# Side-chain substitutions in a minibinder against a bacterial nucleotidyltransferase domain

Target sequence: MQQSTIVHDLSTVSNRRRILDRELERCLNLLLEHGDPEKVILFGTLAHGTIHEWSDIDLVVVEETSLPFFRRLKRLRKLLRPRVAMDIVMYTPVEFERLCAERSFFQEEILAKGKTLYEREN

Starting binder sequence: SVLDRLEDELFLAFANAPLDTPVSDLLAAVDDFEQRFKDYIEAVGSPEAPEDLKVAQDFVRFLRRRAEWLARQ

Predicted complex (target, then binder):
């Protein structure tokens, strides 16, 4: 559903969607090739289907790691070199499970409204 | 290191905050982290400082978005 207050033409929004989809595919492939994620979840506007010209990619990566949190973010950005605006965070499985059990943002925006792009088989 | 401590403080402030923490307190913690990180980067003067600052600001944006979402609930 397009926003009723959009001042830009629909071809511009369609181009943004294609750019975001292509970048998302590139990033997911890199995460899977160079990491060992248990889960990758898309959230935010791209997951809900509400797209406008400045929409971002929003990802949660669940992956076991011994890195401190800031080092995880540096590694991810160096790996992906995002070509569009991107919010990406990495949590270990234990950290993610705790956040999902305790925090409404994770329960609603990530789990309920998010789109799981990858989940490891047992 | 100083970066590890700043990261732990912010992670603990958000990940471990009591469930009834006011949104204004969460936003203040994010603002404090961003300012302290900027002060650290300026003091160190590392060649990696611009990249480190950008990474920290991306994380600040994620946390601020989370806090703003809570405010709308």
């Amino acid at each position: 559903m397009q926003q009723s207050t959009i001042v830009h033409d629909l071809s511009t929004v369609s181009n943004r969607r294609r750019i975001l989809d292509r970048e998302l595919e590139r990033c997911l492939n890199l995460l899977l090739e160079h990491g060992d994620p248990e889960k990758v979840i898309l959230f935010g506007t791209l997951a809900h289907g509400t797209i406008h010209e400045w929409s971002d990619i929003d990802l949660v990566v669940v992956e076991e790691t011994s890195l401190p949190f800031f080092r995880r973010l540096k590694r991810l950005r160096k790996l992906l070199r995002p070509r569009v605006a991107m919010d990406i965070v990495m949590y270990t499985p234990v950290e993610f499970e705790r956040l999902c059990a305790e925090r409404s943002f994770f329960q609603e925006e990530i789990l309920a409204k998010g789109k799981t792009l990858y989940e490891r088989e047992n | 290191s100083v970066l590890d401590r700043l990261e732990d403080e912010l992670f603990l402030a958000f990940a471990n905050a009591p469930l009834d923490t006011p949104v204004s307190d969460l936003l203040a913690a994010v603002d404090d982290f961003e300012q302290r990180f900027k002060d650290y980067i300026e003091a160190v003067g590392s060649p990696e400082a611009p990249e480190d600052l950008k990474v920290a600001q991306d994380f600040v944006r994620f946390l601020r978005r989370r806090a703003e979402w809570l405010a709308r609930q």

The target is a bacterial polymerase beta nucleotidyltransferase domain-containing protein, and the binder is a helical minibinder of 73 residues. On one side of the site, target Phe69, Phe70 and Leu73 form a hydrophobic patch bordered by Arg71, Lys74 and Arg77. The target's strands contribute Asp58, Asp87, Val89 and Tyr91, and another stretch presents Arg103, Phe105, Phe106, Glu108 and Glu109. The binder meets this surface mainly with helices 1 and 3.

All structures and binding effects described here come from computation, and only experiments could confirm them.

## The hydrophobic patch and its rim

Round 1. Binder Leu3, early in helix 1, only grazes target Phe70. What does Leu3→Ile do?

Result: Predicted binding is unchanged, and the starting design remains the running best. Ile3 does rest against Phe70, but this extra contact appears to be worth little.

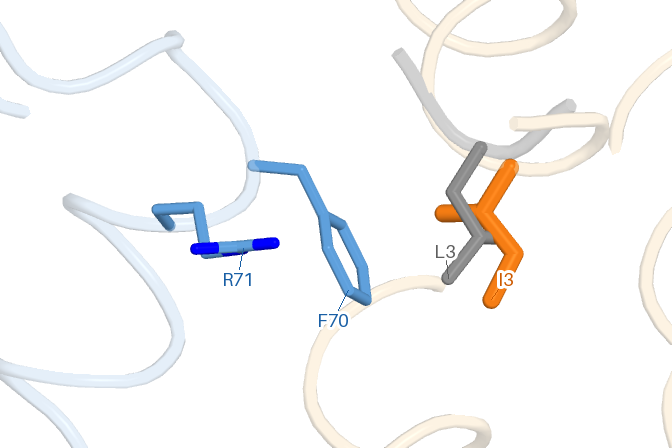
Leu3→Ile beside target Phe70 and Arg71, with the old side chain gray, the new one orange and target residues blue. In every panel, a dashed line is a polar contact in that particular model; the discussion ignores those that don't recur across predictions.

Round 2. Binder Asp58, in helix 3, lies against target Arg77 and forms a salt bridge with it. How does Asp58→Ile fare?

Result: The substitution is expected to enhance affinity and joins the running best. Ile58 still lies against Arg77, which now pairs with binder Glu51 and touches binder Lys54. The backbone of binder Phe14 gains a hydrogen bond to target Arg103, while binder Phe11 and Phe59 lose contact with target Tyr91 and Leu73, respectively. A nonpolar side chain probably suits this edge of the patch, especially when a neighbor can take over the charge pairing.

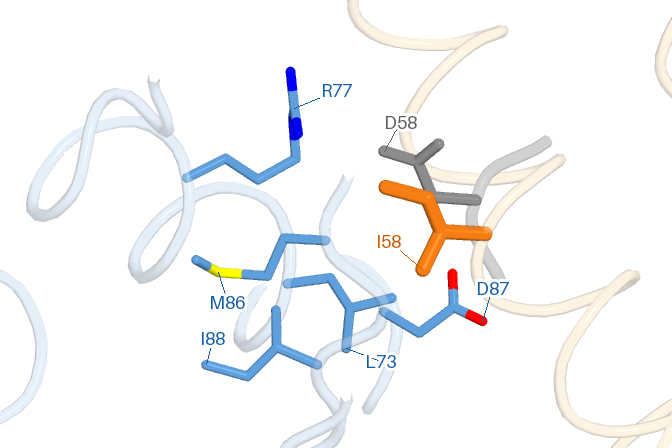
Binder Asp58→Ile among target Leu73, Arg77, Met86, Asp87 and Ile88.

Round 3. In the binder's loop, Ala17 hydrogen-bonds through its backbone to target Arg103, and Leu19 leans on the same residue. In helix 3, Lys54 touches target Arg77 and Phe59 touches target Phe69. What follows from combining Ala17→Leu, Leu19→Met, Lys54→Ala and Phe59→Ser?

Result: Predicted binding is greatly reduced, and the set is dropped. No reliable bound structure emerges. Replacing Phe59 with a small polar residue at the hydrophobic patch is a plausible cause, but the substitutions cannot be judged separately.

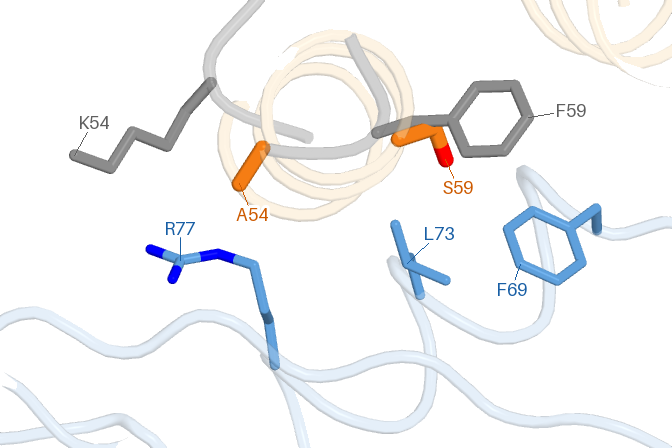
Phe59→Ser and Lys54→Ala laid onto the earlier design's pose, near target Phe69, Leu73 and Arg77.

## Helix 3 and the loop beside Arg103

Round 4. Binder Trp69, late in helix 3, sits against target Ser104, Phe105, Glu108 and Glu109, and hydrogen-bonds to Glu109. Does Trp69→Phe make a difference?

Result: Affinity is expected to stay about the same, so Trp69 stays. Phenylalanine covers the same residues without the hydrogen bond, suggesting that the ring's packing matters more. Elsewhere, hydrogen bonds from binder Glu7 to target Phe69 and from binder Ala15 to target Arg98 disappear.

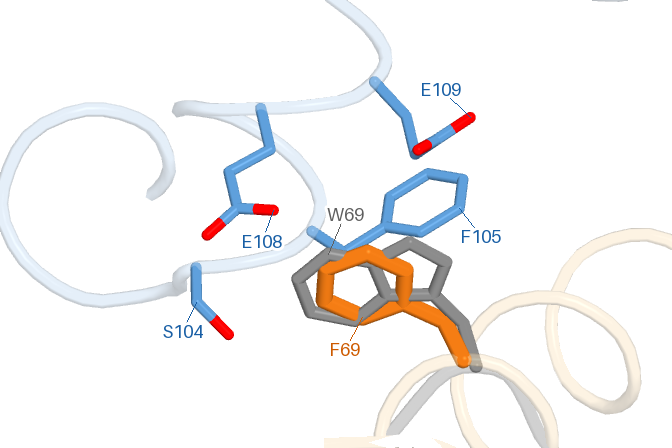
Trp69→Phe against target Ser104, Phe105, Glu108 and Glu109.

Round 5. Binder Arg65, in helix 3, forms salt bridges with target Asp58 and Asp87. What is the effect of Arg65→Asn?

Result: This substitution is predicted to impair binding severely and is not kept. The binder can no longer be placed with confidence. Asparagine is short and neutral, so it probably cannot reach or complement the target's acidic strands.

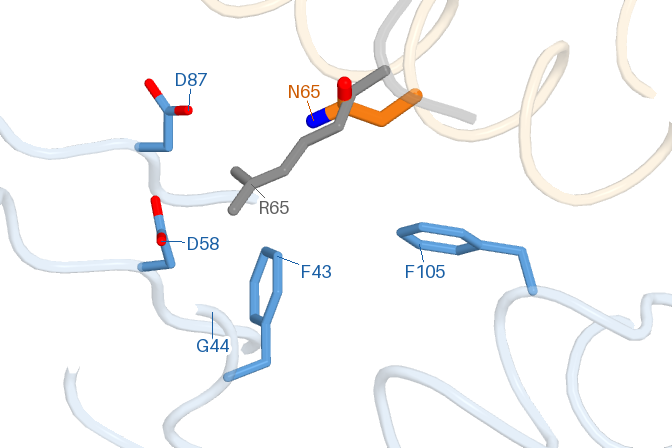
Arg65→Asn laid onto the earlier design's pose, near target Phe43, Asp58, Asp87 and Phe105.

Round 6. Binder Phe14 and Leu19 both contact target Arg103, binder Glu48 pairs with target Lys74, and binder Phe59 rests on target Phe69. How do Phe14→Tyr, Leu19→Ala, Glu48→Ile and Phe59→Arg fare together?

Result: The combination is computed to be highly unfavorable, and the running best stands. The modelled complex is too uncertain to give contacts. A charged arginine facing the hydrophobic patch may be responsible, although the other substitutions could contribute.

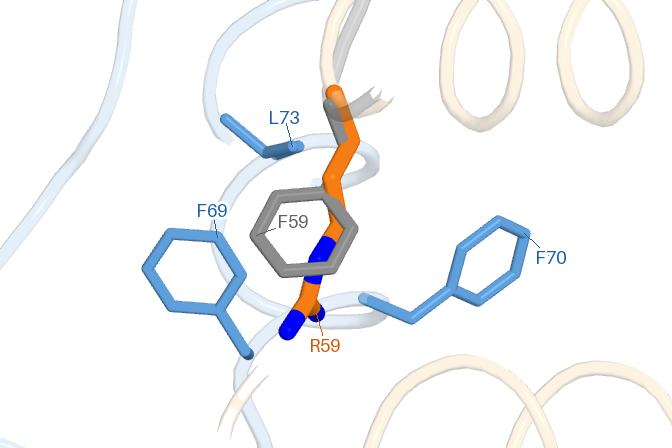
Phe59→Arg facing target Phe69, Phe70 and Leu73.

## Helix 1, the adjoining loop and the Phe105 surface

Round 7. Binder Glu7, in helix 1, lies against target Phe69 and Phe70 and hydrogen-bonds to their backbone. What happens with Glu7→Gly?

Result: Predicted binding is greatly improved, and this variant becomes the running best. Gly7 hardly reaches Phe69, but binder Asp4 now touches target Arg71, and binder Asp8 meets target Pro68 and hydrogen-bonds to the Phe69 backbone. Binder Phe62 loses contact with target Phe106. Removing the side chain may let helix 1 settle so that its neighbors engage, outweighing glycine's usual cost in a helix.

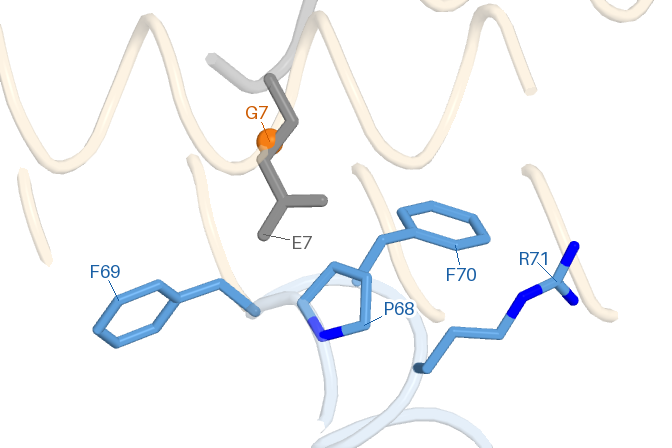
Glu7→Gly next to target Pro68, Phe69, Phe70 and Arg71.

Round 8. Binder Trp69 still covers target Ser104, Phe105, Glu108 and Glu109. With Gly7 in place, what does Trp69→Phe do?

Result: The change is computed to be neutral and is left out. The smaller ring keeps the same packing partners and gives up the hydrogen bond to Glu109, apparently at little cost.

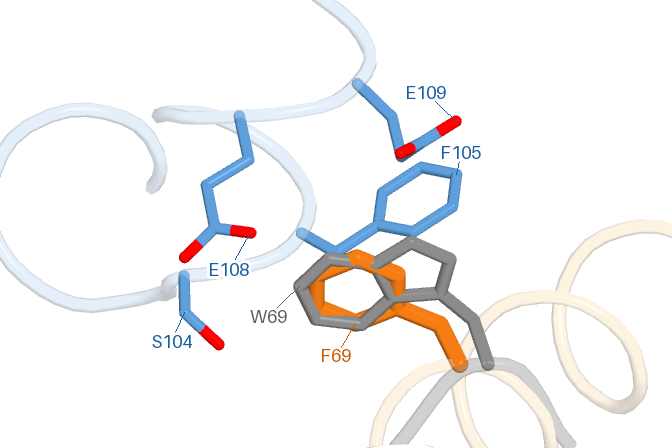
Trp69→Phe with target Ser104, Phe105, Glu108 and Glu109.

Round 9. Binder Phe14, near the end of helix 1, makes a backbone hydrogen bond to target Arg103. How does the design respond to Phe14→Ala?

Result: Predicted affinity holds steady, and Phe14 is retained. Ala14 has only marginal contact with Arg103, while binder Phe62 regains target Phe106. The ring at position 14 seems to add little to the interface.

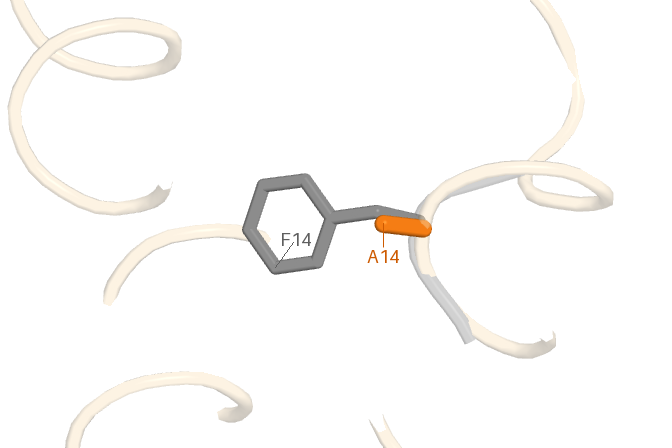
Phe14→Ala, with no target residue close enough to be drawn.

Round 10. Binder Leu19 leans on target Arg103 from the loop. What comes of Leu19→Pro?

Result: Binding is predicted to be much the same, so the running best keeps leucine. Proline only brushes Arg103, which suggests that this packing is dispensable.

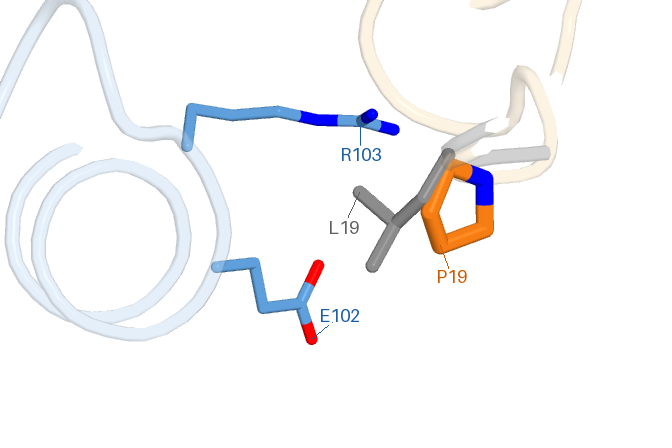
Leu19→Pro near target Glu102 and Arg103.

Round 11. The ring of binder Trp69 lies on target Ser104 and Phe105 and the acidic Glu108 and Glu109. What about Trp69→Lys?

Result: Lysine is expected to reduce affinity sharply and is discarded. No dependable binding arrangement is found. Since phenylalanine is tolerated here, the surface probably needs a broad nonpolar ring, for which a complementary charge is a poor replacement.

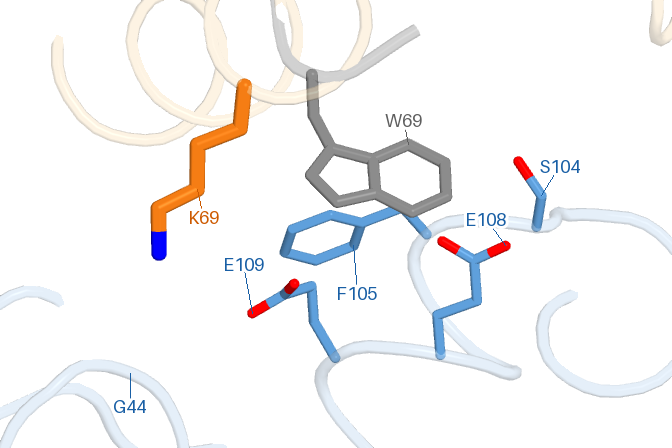
Trp69→Lys near target Ser104, Phe105, Glu108 and Glu109.

Round 12. In binder helix 1, Leu3 touches target Phe70, and Phe11 touches target Phe69, Tyr91 and Glu95. In helix 3, Leu63 has no steady partner, while Arg66 lies on target Phe105 and Phe106, close to the like charge of Arg103. What do Leu3→Glu, Phe11→Arg, Leu63→His and Arg66→Gln do together?

Result: The set is predicted to improve binding, and all four enter the running best. Glu3 stays on target Phe70. Arg11 keeps target Phe69 and Tyr91 and forms a salt bridge with Glu95, though it approaches the target's positive Arg72. His63 reaches target Phe69, and Gln66 preserves the old packing without the repulsion.

Elsewhere, binder Ser1, Ile58 and Phe59 gain contacts with target Arg71, Asp87 and Phe70, respectively. Binder Phe14 and Leu19 let go of target Arg103, and binder Arg65 loses its bridge to Asp87. Better charge matching and fuller coverage of the patch may explain the gain, but no single substitution can be credited.

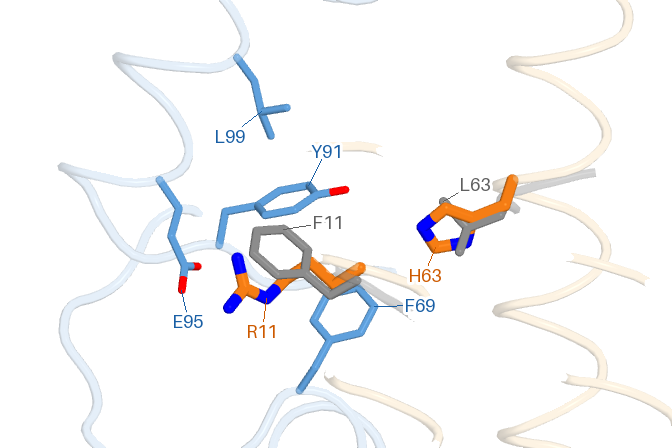
Phe11→Arg and Leu63→His around target Phe69, Tyr91, Glu95 and Leu99.

## Along helix 3 and around Arg103

Round 13. Binder Trp69, now a turn away from Gln66, retains its packing around target Phe105 and its hydrogen bond to Glu109. How does Trp69→Phe behave in this setting?

Result: Predicted binding is again unchanged, and tryptophan remains. Phenylalanine touches the same residues, while binder Arg65 slips off target Phe43. Either aromatic ring appears adequate.

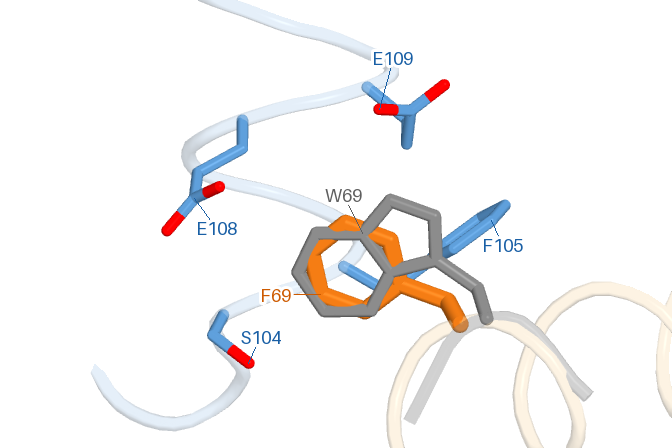
Trp69→Phe beside target Ser104, Phe105, Glu108 and Glu109.

Round 14. Binder Glu48, early in helix 3, forms a salt bridge with target Lys74. What does the charge reversal Glu48→Lys bring?

Result: No clear shift in affinity is expected, and Glu48 stays. Lys48 scarcely meets Lys74. The lost bridge may matter little because binder Asp52 also pairs with that lysine.

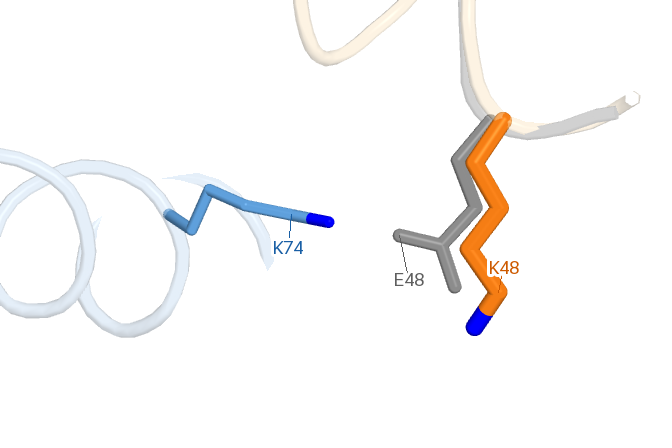
Glu48→Lys near target Lys74.

Round 15. Binder Ile58 now nestles against target Leu73, Arg77 and Asp87. How does Ile58→Val compare?

Result: The two are computed to bind about equally, so isoleucine is kept. Valine holds Leu73 and Asp87 but loses Arg77, and binder Arg65 recovers its bridge to Asp87. A smaller branched hydrophobic residue seems sufficient.

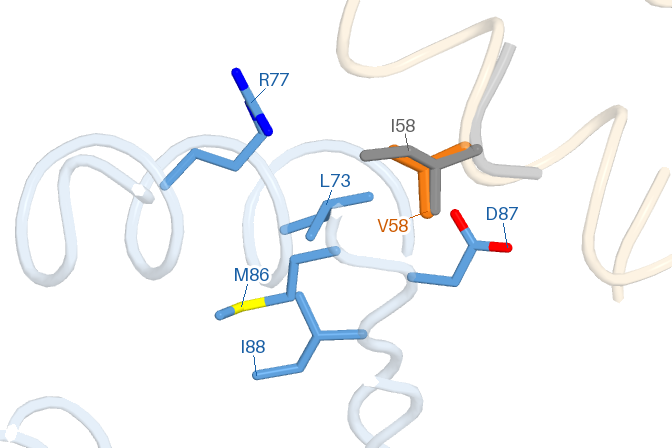
Ile58→Val among target Leu73, Arg77, Met86, Asp87 and Ile88.

Round 16. Binder Phe14 now only skims target Arg103. Does Phe14→Tyr alter binding?

Result: The prediction is essentially unchanged, as is the running best. Tyrosine makes equally little contact, consistent with a side chain that lies outside the interface.

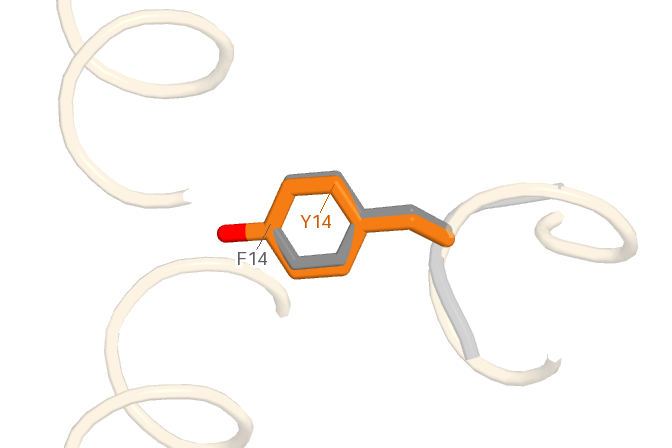
Phe14→Tyr, with no target residue near enough to show.

Round 17. Binder Phe59 is surrounded by target Phe69, Phe70, Leu73 and Val89. What is the effect of Phe59→Ile?

Result: Predicted binding stays level, and Phe59 is retained. Isoleucine keeps all these partners except Val89. Binder Lys54 gains contact with target Arg77, and binder Ile58 loses target Leu73. Hydrophobic bulk seems to matter more here than aromaticity, which also fits the poor predictions for the sets containing serine or arginine at this position.

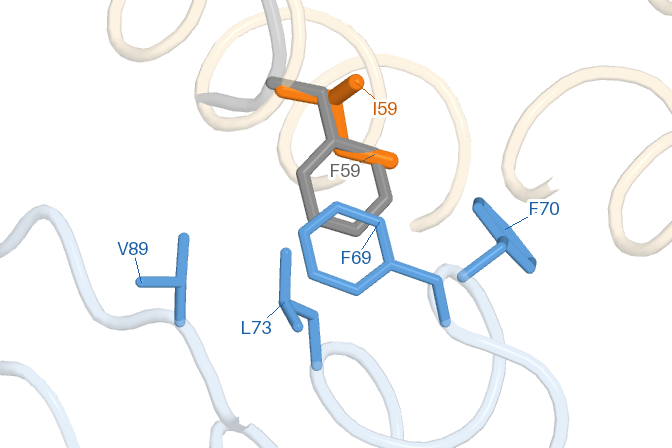
Phe59→Ile against target Phe69, Phe70, Leu73 and Val89.

Round 18. Binder Ala17 hydrogen-bonds to target Arg103 through the loop backbone. How does Ala17→Val fare?

Result: Valine is predicted to impair binding and is not adopted. The hydrogen bond persists, binder Leu19 returns to Arg103, and binder Phe59 loses target Val89. These contacts do not clearly explain the decline, though a branched side chain might strain the loop.

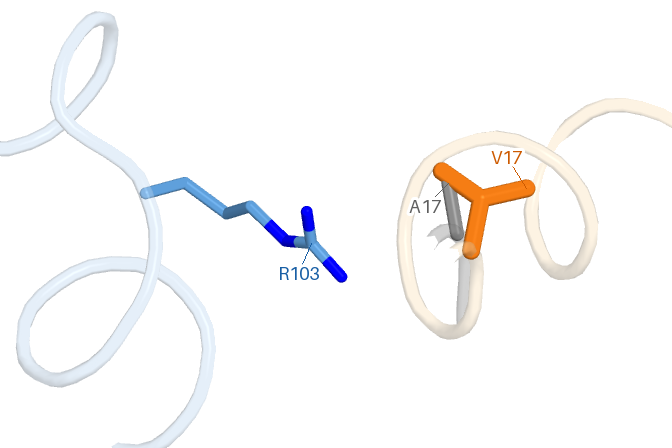
Ala17→Val beside target Arg103.

## The whole interface

The best design overall comes from round 12 and is predicted to bind far better than the start. It carries Leu3→Glu, Glu7→Gly, Phe11→Arg, Asp58→Ile, Leu63→His and Arg66→Gln.

Final binder sequence: SVEDRLGDELRLAFANAPLDTPVSDLLAAVDDFEQRFKDYIEAVGSPEAPEDLKVAQIFVRFHRRQAEWLARQ

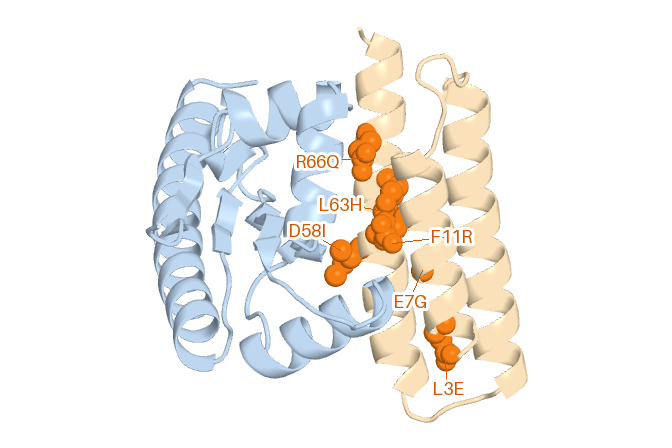
The final complex, with the target pale blue, the binder pale orange and side chains that differ from the start as orange spheres.

What does this target want from a binder? The predictions favor a hydrophobic face on helix 3, with binder Val55, Ile or Val at 58, and Phe or Ile at 59 covering the patch around target Phe69, Phe70 and Leu73. Binder Phe62 extends this face toward target Val89 and Phe105. Further along, they favor arginine at 65, facing target Asp58, and an aromatic ring at 69.

On helix 1, the predictions prefer glycine to glutamate at 7, with binder Asp4 and Asp8 engaging the target instead. Binder Glu3, Arg11, His63 and Gln66 are favored as a group, while positions 14, 19 and 48 tolerate the single substitutions tried. The computed results argue against asparagine at 65, lysine at 69 and valine at 17 and, less certainly, against polar or charged side chains at 59.